The target was 15-hydroxyprostaglandin dehydrogenase [NAD(+)] from Euthyneura, possibly a single domain of it.

Target sequence, whose residues are written below without a prefix: MELSGKVVFITGAAQGLGKGYTEALLEKGAKVFFGDVNSTVGLATLTELQERFGEANVRFVAFDVTNHQQFKDAFALAVTEFGHVDIMVNNAGIMNEAKWELMISINFVSNLH
Starting antibody Fv, heavy chain (H:) and light chain (L:), each numbered sequentially along the chain shown: VH: EVKLEESGGGLVQPGGSMKLSCAASGFTFRDYAMDWVRQSPEKGLEWVAEIESKADNYAIHYAESVKGRFTVSRDDSKSSVYLQMNSLRAEDTGIYYCSGLSVFYWGQGTLVTVSA VL: QVVLTQSPGIMSASPGEKVTITCSASSSVNAVYWFQQKPGTSPKLWIYSTSVLASGVPARFRGSGSGTSYSLTISRMEAEDAATYYCQQSDDDYVTFGGGTKLEIK

Computed backbone of the complex, before any changes:
């Protein structure tokens, strides 16, 4: 699937599997707004990815996905920075890969927006 | 492109009433809280009111300085938020901004002058 | 309700000078946001999540802090940086702004 021009919001993505997913999406031409509770690691990852993929294509926000207001603010920031969100990946709190695939399916935002 | 346009400001005498409107476009209006923020030289930026989305039951919050005098409302079908201001005072004078996306995006503002 | 106190209220800086603006909260908050406002315009989101620069903000800007103490720093002042800067938080049910810091170029 061609992702050029698509905007992805992904949680739990400062390191590990979520960082790898963020890199893969960027390589496929998506813009990515990623979030994590760990701001130190997230800012380091942001710097690396912006150098590789361009500042306009990747942004970061530190927030706790279990905090409703922080989640709402983080999503609003993604829309503010990129204008819209096409795909949401709730990677935070996923304990196994089967749940990962289900979480993507449940949170998929229609391409009609 | 996110766009917020306020209207309805003008000159009003103390004790009077005025209704402000804000038309929004460029985002899914119904999914976001909407806020009113005002600005004066004396107090700088002062948050006034917020009305939450349908998902949060349209909950409403007011600054203490305007409770009982101001009413915020929204019409999701028109992508619009409103501020009904009653019992206006000189200290309510200022530029009134509509803001959205968690107060991260602002319109140009509309001037409200409360003066005899 | 959290009260945000900015310091200084007004300051001047020469081109190339380091600038630091502070924002103190009356109780601990999770994050502070910064807005830049130039005369005749509405505020613009400048720094979010305490330390992340909004799109288009020059790399000479930096945000830092935690708990009750936050700052905005400009490593080298430029003329275009002259503006009023407001800090903001919304951890409770209320949105709170600092009183603003007017930054002028010498």
């Amino acid at each position: 699937m061609e992702l050029s021009g698509k905007v992805v919001f992904i949680t739990g993505a400062a390191q590990g599997l979520g960082k790898g997913y963020t890199e893969a999406l960027l390589e496929k031409g998506a813009k990515v707004f990623f979030g994590d509770v760990n701001s130190t690691v997230g800012l380091a990852t942001l710097t690396e990815l912006q150098e590789r993929f361009g500042e306009a294509n990747v942004r970061f926000v530190a927030f706790d996905v279990t905090n409703h207001q922080q989640f709402k603010d983080a999503f609003a920031l993604a829309v503010t920075e990129f204008g819209h969100v096409d795909i949401m990946v709730n990677n935070a709190g996923i304990m196994n890969e089967a749940k990962w695939e289900l979480m993507i399916s449940i949170n998929f935002v229609s391409n009609l927006h | 492109e996110v766009k917020l346009e306020e209207s309805g400001g003008g000159l009003v005498q103390p004790g009077g009433s005025m209704k402000l409107s804000c038309a929004a476009s460029g985002f899914t209006f119904r999914d976001y809280a909407m806020d009113w923020v005002r600005q004066s030289p004396e107090k700088g930026l002062e948050w006034v009111a917020e009305i939450e989305s349908k998902a949060d039951n349209y909950a409403i919050h007011y600054a203490e300085s305007v409770k009982g005098r101001f009413t915020v409302s929204r019409d999701d079908s028109k992508s619009s938020v409103y501020l009904q201001m009653n019992s206006l005072r000189a200290e309510d004078t200022g530029i009134y901004y509509c803001s959205g996306l968690s107060v991260f995006y602002w319109g140009q503002g509309t001037l409200v002058t409360v003066s005899a | 309700q959290v009260v945000l106190t900015q310091s200084p209220g007004i300051m001047s800086a020469s081109p190339g000078e380091k600038v630091t603006i502070t924002c103190s909260a009356s109780s601990s908050v999770n994050a502070v946001y910064w807005f830049q406002q130039k005369p005749g315009t509405s505020p613009k989101l400048w720094i979010y999540s305490t330390s992340v620069l909004a799109s288009g903000v020059p790399a000479r800007f930096r945000g830092s802090g935690s708990g009750t103490s936050y700052s905005l720093t400009i490593s080298r002042m430029e003329a275009e940086d002259a503006a009023t800067y407001y800090c903001q938080q919304s951890d409770d049910d209320y949105v709170t702004f600092g009183g603003g810091t007017k930054l002028e170029i010498k």

The structures described here were computed, and every stated effect on binding comes from a calculation on the modelled interface; nothing was measured in the laboratory.

The first variant carried the mutation L:S51A in CDR-L2, the second light-chain loop. Predicted affinity was higher than for the starting design, and the mutation was kept. L:S51 had made only slight contact with L43, whereas L:A51 rested against that leucine. Losing a hydroxyl next to a nonpolar side chain probably helped. Contacts also appeared elsewhere: H:D56 against H68, L:S49 against V61, and a hydrogen bond from L:S55 to R59.

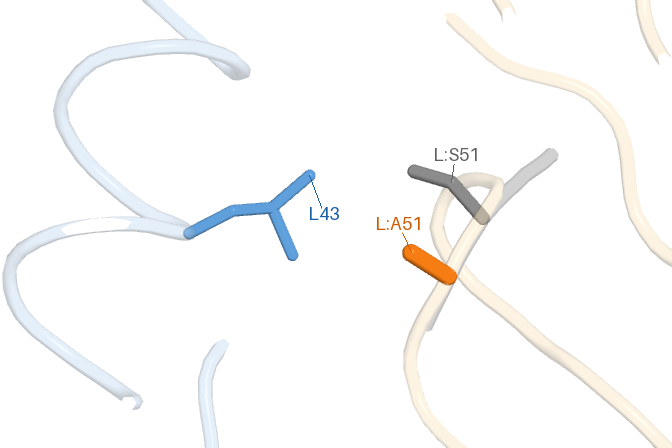
Close-up of L:S51A with target residue L43; the old side chain is gray, the new one orange and the target's residues blue. These views use one predicted model apiece and draw its polar contacts as dashes; the text goes by what most predictions agree on, which may be fewer bonds.

The next variant tested L:V52W, one position further along CDR-L2. Predicted affinity was far lower, and L:V52 was retained. In the best design so far, this valine sat against L46. With tryptophan in its place, the model could not settle on a placement for the complex, so there were no new contacts to interpret. The much larger side chain may simply not have fitted at this position.

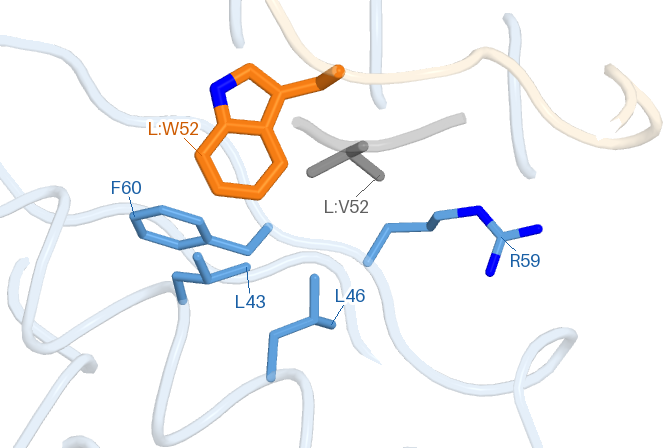
Close-up of L:V52W with target residues L43, L46, R59 and F60.

In CDR-H2, the mutation H:E52Q exchanged a charged side chain for a neutral one of nearly the same size. Predicted affinity was essentially unchanged, and the best design so far kept H:E52. The glutamate had formed a salt bridge with K72; the glutamine formed a hydrogen bond to the same lysine, while H:D56 lost its packing against H68. Keeping a polar link to K72 may have been enough to offset the lost charge.

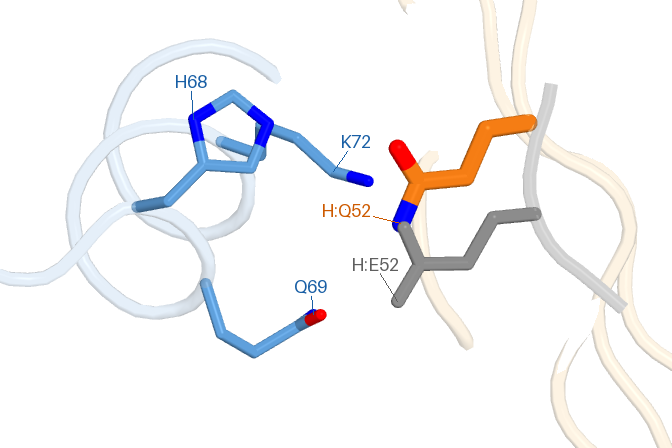
Close-up of H:E52Q with target residues H68, Q69 and K72.

L:D92T changed a residue in CDR-L3, the third light-chain loop, from an acid to a smaller, uncharged side chain. Predicted affinity stayed about the same, so the mutation was not carried forward. L:D92 had lain at the fringe of the interface, lightly touching N67 and Q69, and L:T92 kept only the slight contact with Q69. The hydrogen bond from the backbone of L:S55 to E81 also disappeared, without a visible cost. A side chain this marginal probably had little influence.

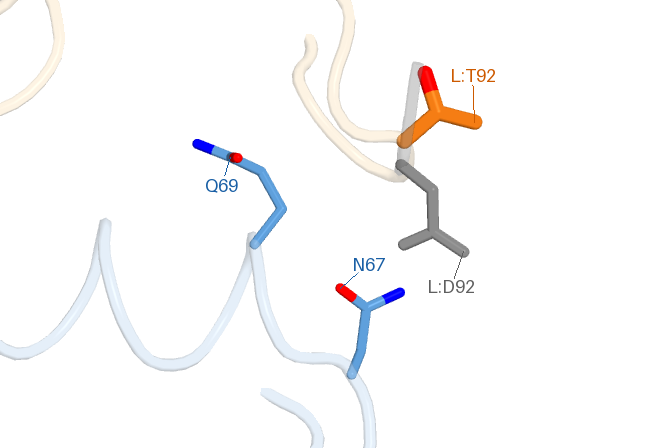
Close-up of L:D92T with target residues N67 and Q69.

The mutation H:F104W put a larger aromatic side chain in CDR-H3. It brought no clear change in predicted affinity, and H:F104 stayed. The phenylalanine had packed against L77; the tryptophan packed against both L77 and D73. The modelled binder also shifted on the target. L:N30 gained two hydrogen bonds, one from its side chain to the backbone of V37 and one from its own backbone to S39. Against that, the salt bridge between H:E52 and K72, the packing of H:L101 on V79 and the hydrogen bond from L:S55 to R59 were lost. These gains and losses may have roughly cancelled.

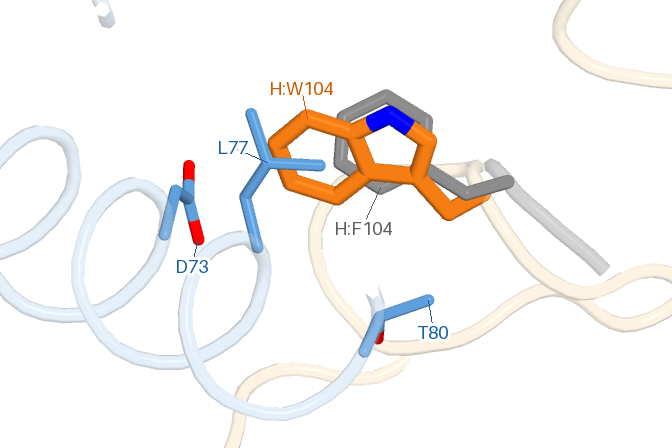
Close-up of H:F104W with target residues D73, L77 and T80.

Also in CDR-H3, H:L101E replaced a nonpolar side chain with an acid. Predicted affinity decreased, and the leucine was retained. H:L101 had packed against A76 and V79. H:E101 still touched A76 and reached K72, but it lost V79 and brought its negative charge close to that of D73. Repulsion between these like charges, together with the poorer nonpolar contact, is a likely reason. The hydrogen bond from L:S55 to R59 was lost as well.

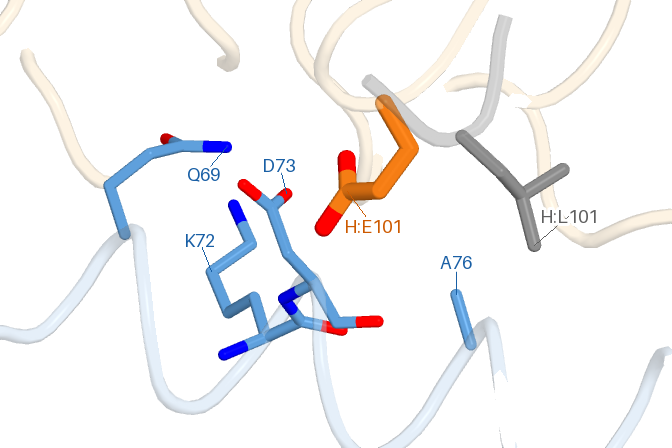
Close-up of H:L101E with target residues Q69, K72, D73 and A76, the old binder laid onto the new pose.

The variant with L:Y48L altered a framework residue bordering CDR-L2. Predicted affinity fell sharply, and L:Y48 was kept. The tyrosine had packed against F33, L77 and E81. With leucine there, no reliable arrangement of the complex was modelled. Leucine is nonpolar but lacks both the aromatic ring and the hydroxyl, and the loss of one or both may have mattered.

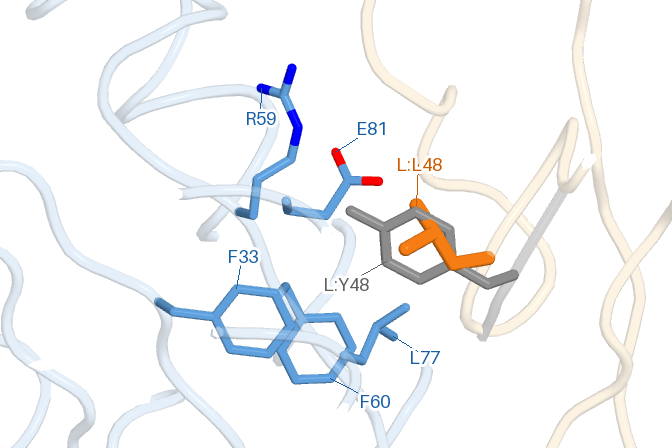
Close-up of L:Y48L with target residues F33, R59, F60, L77 and E81.

Position 51 of the light chain was then revisited with L:A51L, a larger nonpolar side chain. Predicted affinity was lower, so the best design so far kept L:A51. The leucine held the contact with L43 and added one with S39, and L:Y48 gained a hydrogen bond from its side chain to the backbone of F60. On the other side of the interface, however, H:D56 lost both its hydrogen bond to H68 and its packing there. The extra bulk at L:51 may have cost more than its added contact returned.

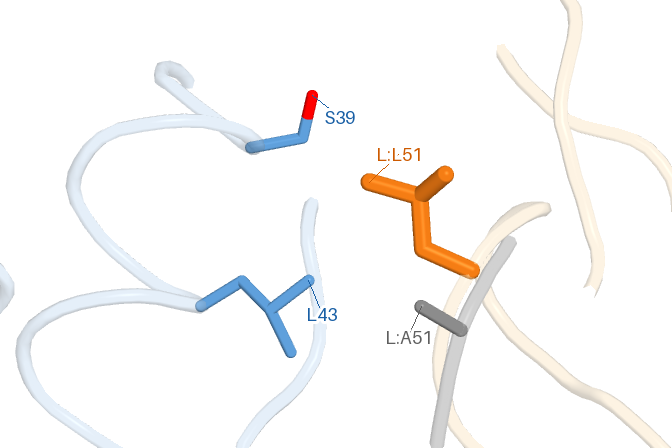
Close-up of L:A51L with target residues S39 and L43.

In CDR-L3, the mutation L:S90R introduced a long, positively charged side chain. Predicted affinity increased, and L:R90 became part of the best design so far. L:S90 had made a hydrogen bond to D73. L:R90 formed a salt bridge with that aspartate and also lay against Q69. Opposite charges meeting at D73 offer a plausible reason, since the gain came despite lost packing of H:D56 on H68, H:Y105 on T80 and L:S49 on V61.

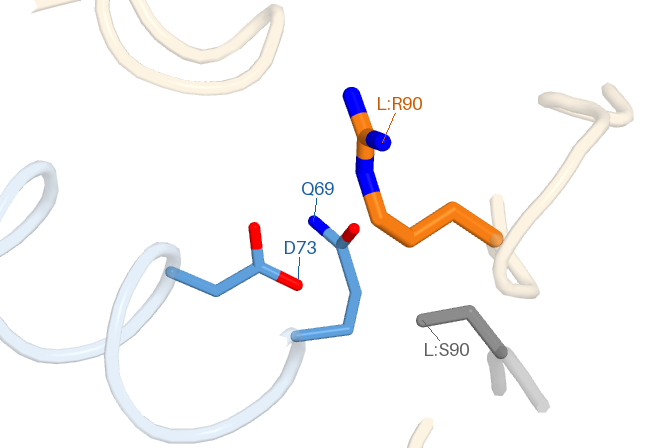
Close-up of L:S90R with target residues Q69 and D73.

The framework tyrosine was tested again, this time with L:Y48D. Predicted affinity was far lower, and the tyrosine remained. Its side chain had made a hydrogen bond to the backbone of F60 while packing against L77 and E81. With aspartate, as with leucine earlier, the complex had no dependable modelled placement. Aspartate is smaller, lacks the aromatic ring, and would bring a negative charge to a region that includes E81, any of which could be unfavorable.

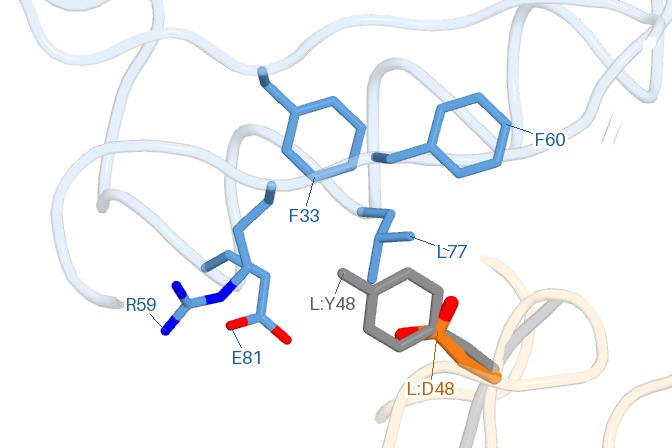
Close-up of L:Y48D with target residues F33, R59, F60, L77 and E81.

L:A31M placed a longer, flexible nonpolar side chain in CDR-L1. Predicted affinity rose, and the mutation was carried forward. L:A31 had made no lasting contact with the target, while L:M31 grazed A62, F63 and Q70. The hydrogen bond from the backbone of L:L53 to R59 was lost. Contacts this light do not fully explain the improvement, although the longer side chain did reach a part of the target that alanine had not.

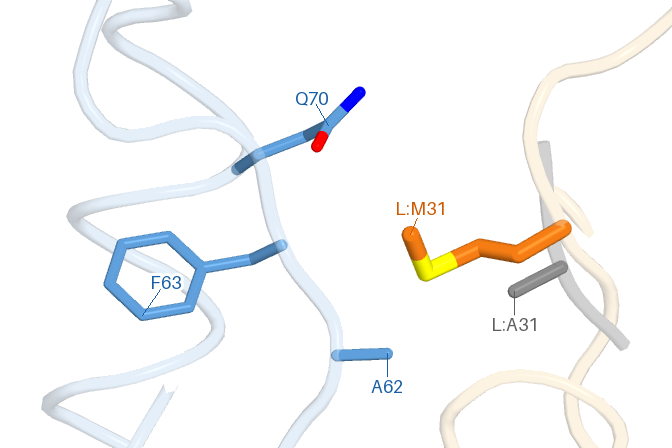
Close-up of L:A31M with target residues A62, F63 and Q70.

The following variant combined two mutations, H:Y32F in CDR-H1 and L:N30D in CDR-L1. Predicted affinity was higher, and both were kept. H:Y32 had packed against F75 and A76; H:F32 packed against those two and V79. L:N30 had only brushed N67 and Q70, whereas L:D30 formed a hydrogen bond to Q70. H:L101 gained packing on T80, while L:Y48 lost its packing on E81. Both local changes look favorable, but the mutations were not tested separately, so the gain cannot be assigned to either one.

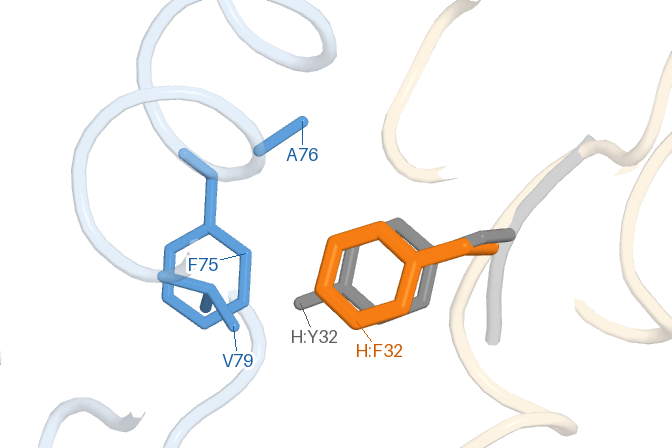
Close-up of H:Y32F with target residues F75, A76 and V79.

In CDR-L1, L:M31L exchanged one nonpolar side chain for another of similar size. Predicted affinity was practically the same, and the best design so far kept L:M31. Both side chains packed against Q70, which fits the lack of any clear difference.

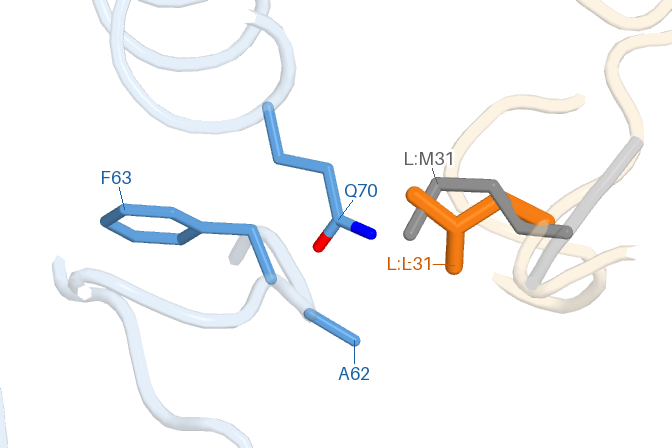
Close-up of L:M31L with target residues A62, F63 and Q70.

L:A51V tried a modestly larger nonpolar side chain at position 51. Predicted affinity did not change appreciably, and L:A51 was retained. The alanine had lightly touched S39 and L43; the valine packed against L43 alone. Slightly firmer contact with one leucine apparently brought no net advantage.

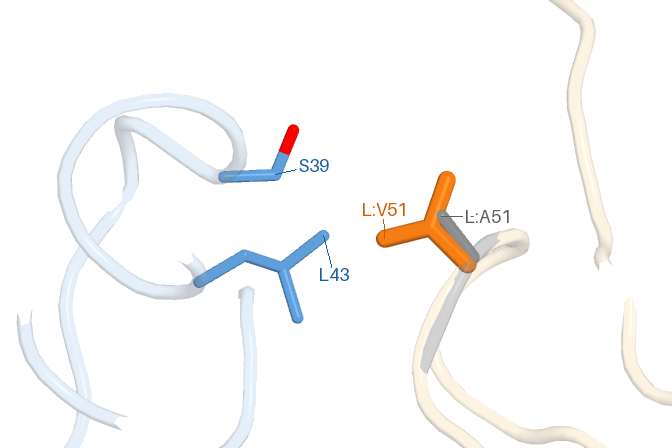
Close-up of L:A51V with target residues S39 and L43.

L:Y33F, in CDR-L1, removed a hydroxyl and kept the aromatic ring. Predicted affinity was again about level, and the tyrosine stayed. L:Y33 had made slight contact with D73 and L77, and L:F33 kept only the one with L77. The hydroxyl therefore seems to have contributed little here.

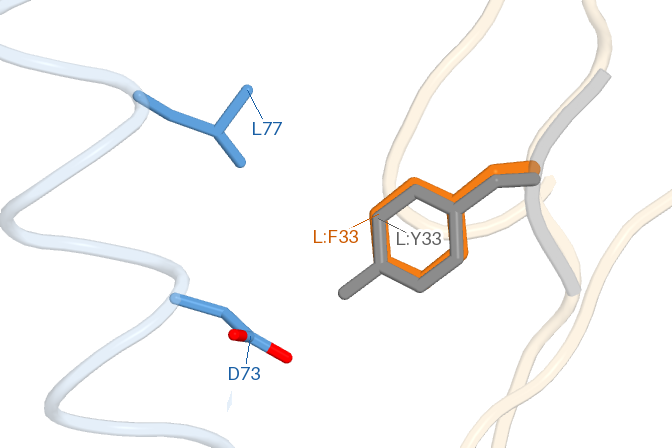
Close-up of L:Y33F with target residues D73 and L77.

The overall best was the variant that introduced H:Y32F and L:N30D together, on top of L:S51A, L:S90R and L:A31M. Its predicted affinity was much higher than that of the starting design, and its modelled interface was confident.

Sequence of the best design: VH: EVKLEESGGGLVQPGGSMKLSCAASGFTFRDFAMDWVRQSPEKGLEWVAEIESKADNYAIHYAESVKGRFTVSRDDSKSSVYLQMNSLRAEDTGIYYCSGLSVFYWGQGTLVTVSA VL: QVVLTQSPGIMSASPGEKVTITCSASSSVDMVYWFQQKPGTSPKLWIYSTAVLASGVPARFRGSGSGTSYSLTISRMEAEDAATYYCQQRDDDYVTFGGGTKLEIK

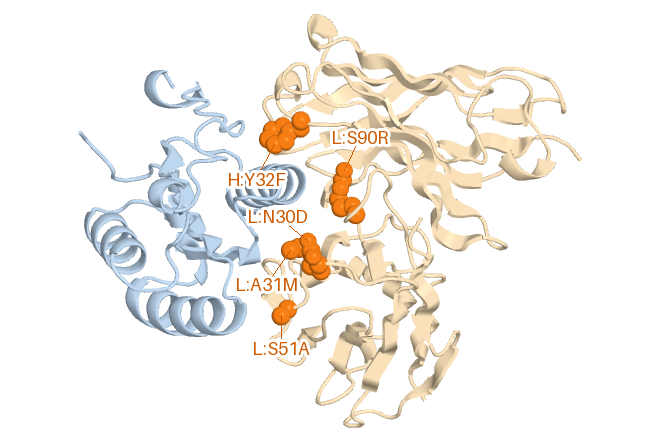
The whole final complex, with the target pale blue, the binder pale orange and the side chains that differ from the start as orange spheres.

Taken together, the predictions favor a binder that matches both the nonpolar and the charged parts of this surface. Around F75, A76, L77 and V79, the heavy chain should present nonpolar or aromatic side chains, as H:F32, H:L101 and H:F104 did. An acid at H:101, close to D73, is best avoided, while tryptophan at H:104 offered no gain. K72 suits an acidic or polar partner: H:E52 and H:D56 both formed salt bridges with it, and glutamine at H:52 performed about equally well. D73 favors a positive charge, supplied by L:R90. Tyrosine at L:48 should be kept, since both leucine and aspartate were predicted to be far worse. At L:51, a small nonpolar side chain is preferred: alanine improved on serine, valine matched alanine, and leucine was worse. Tryptophan at L:52 should be avoided. Methionine or leucine suits L:31, beside Q70. Aspartate at L:30 and phenylalanine at H:32 are reasonable choices, but their separate contributions remain unknown.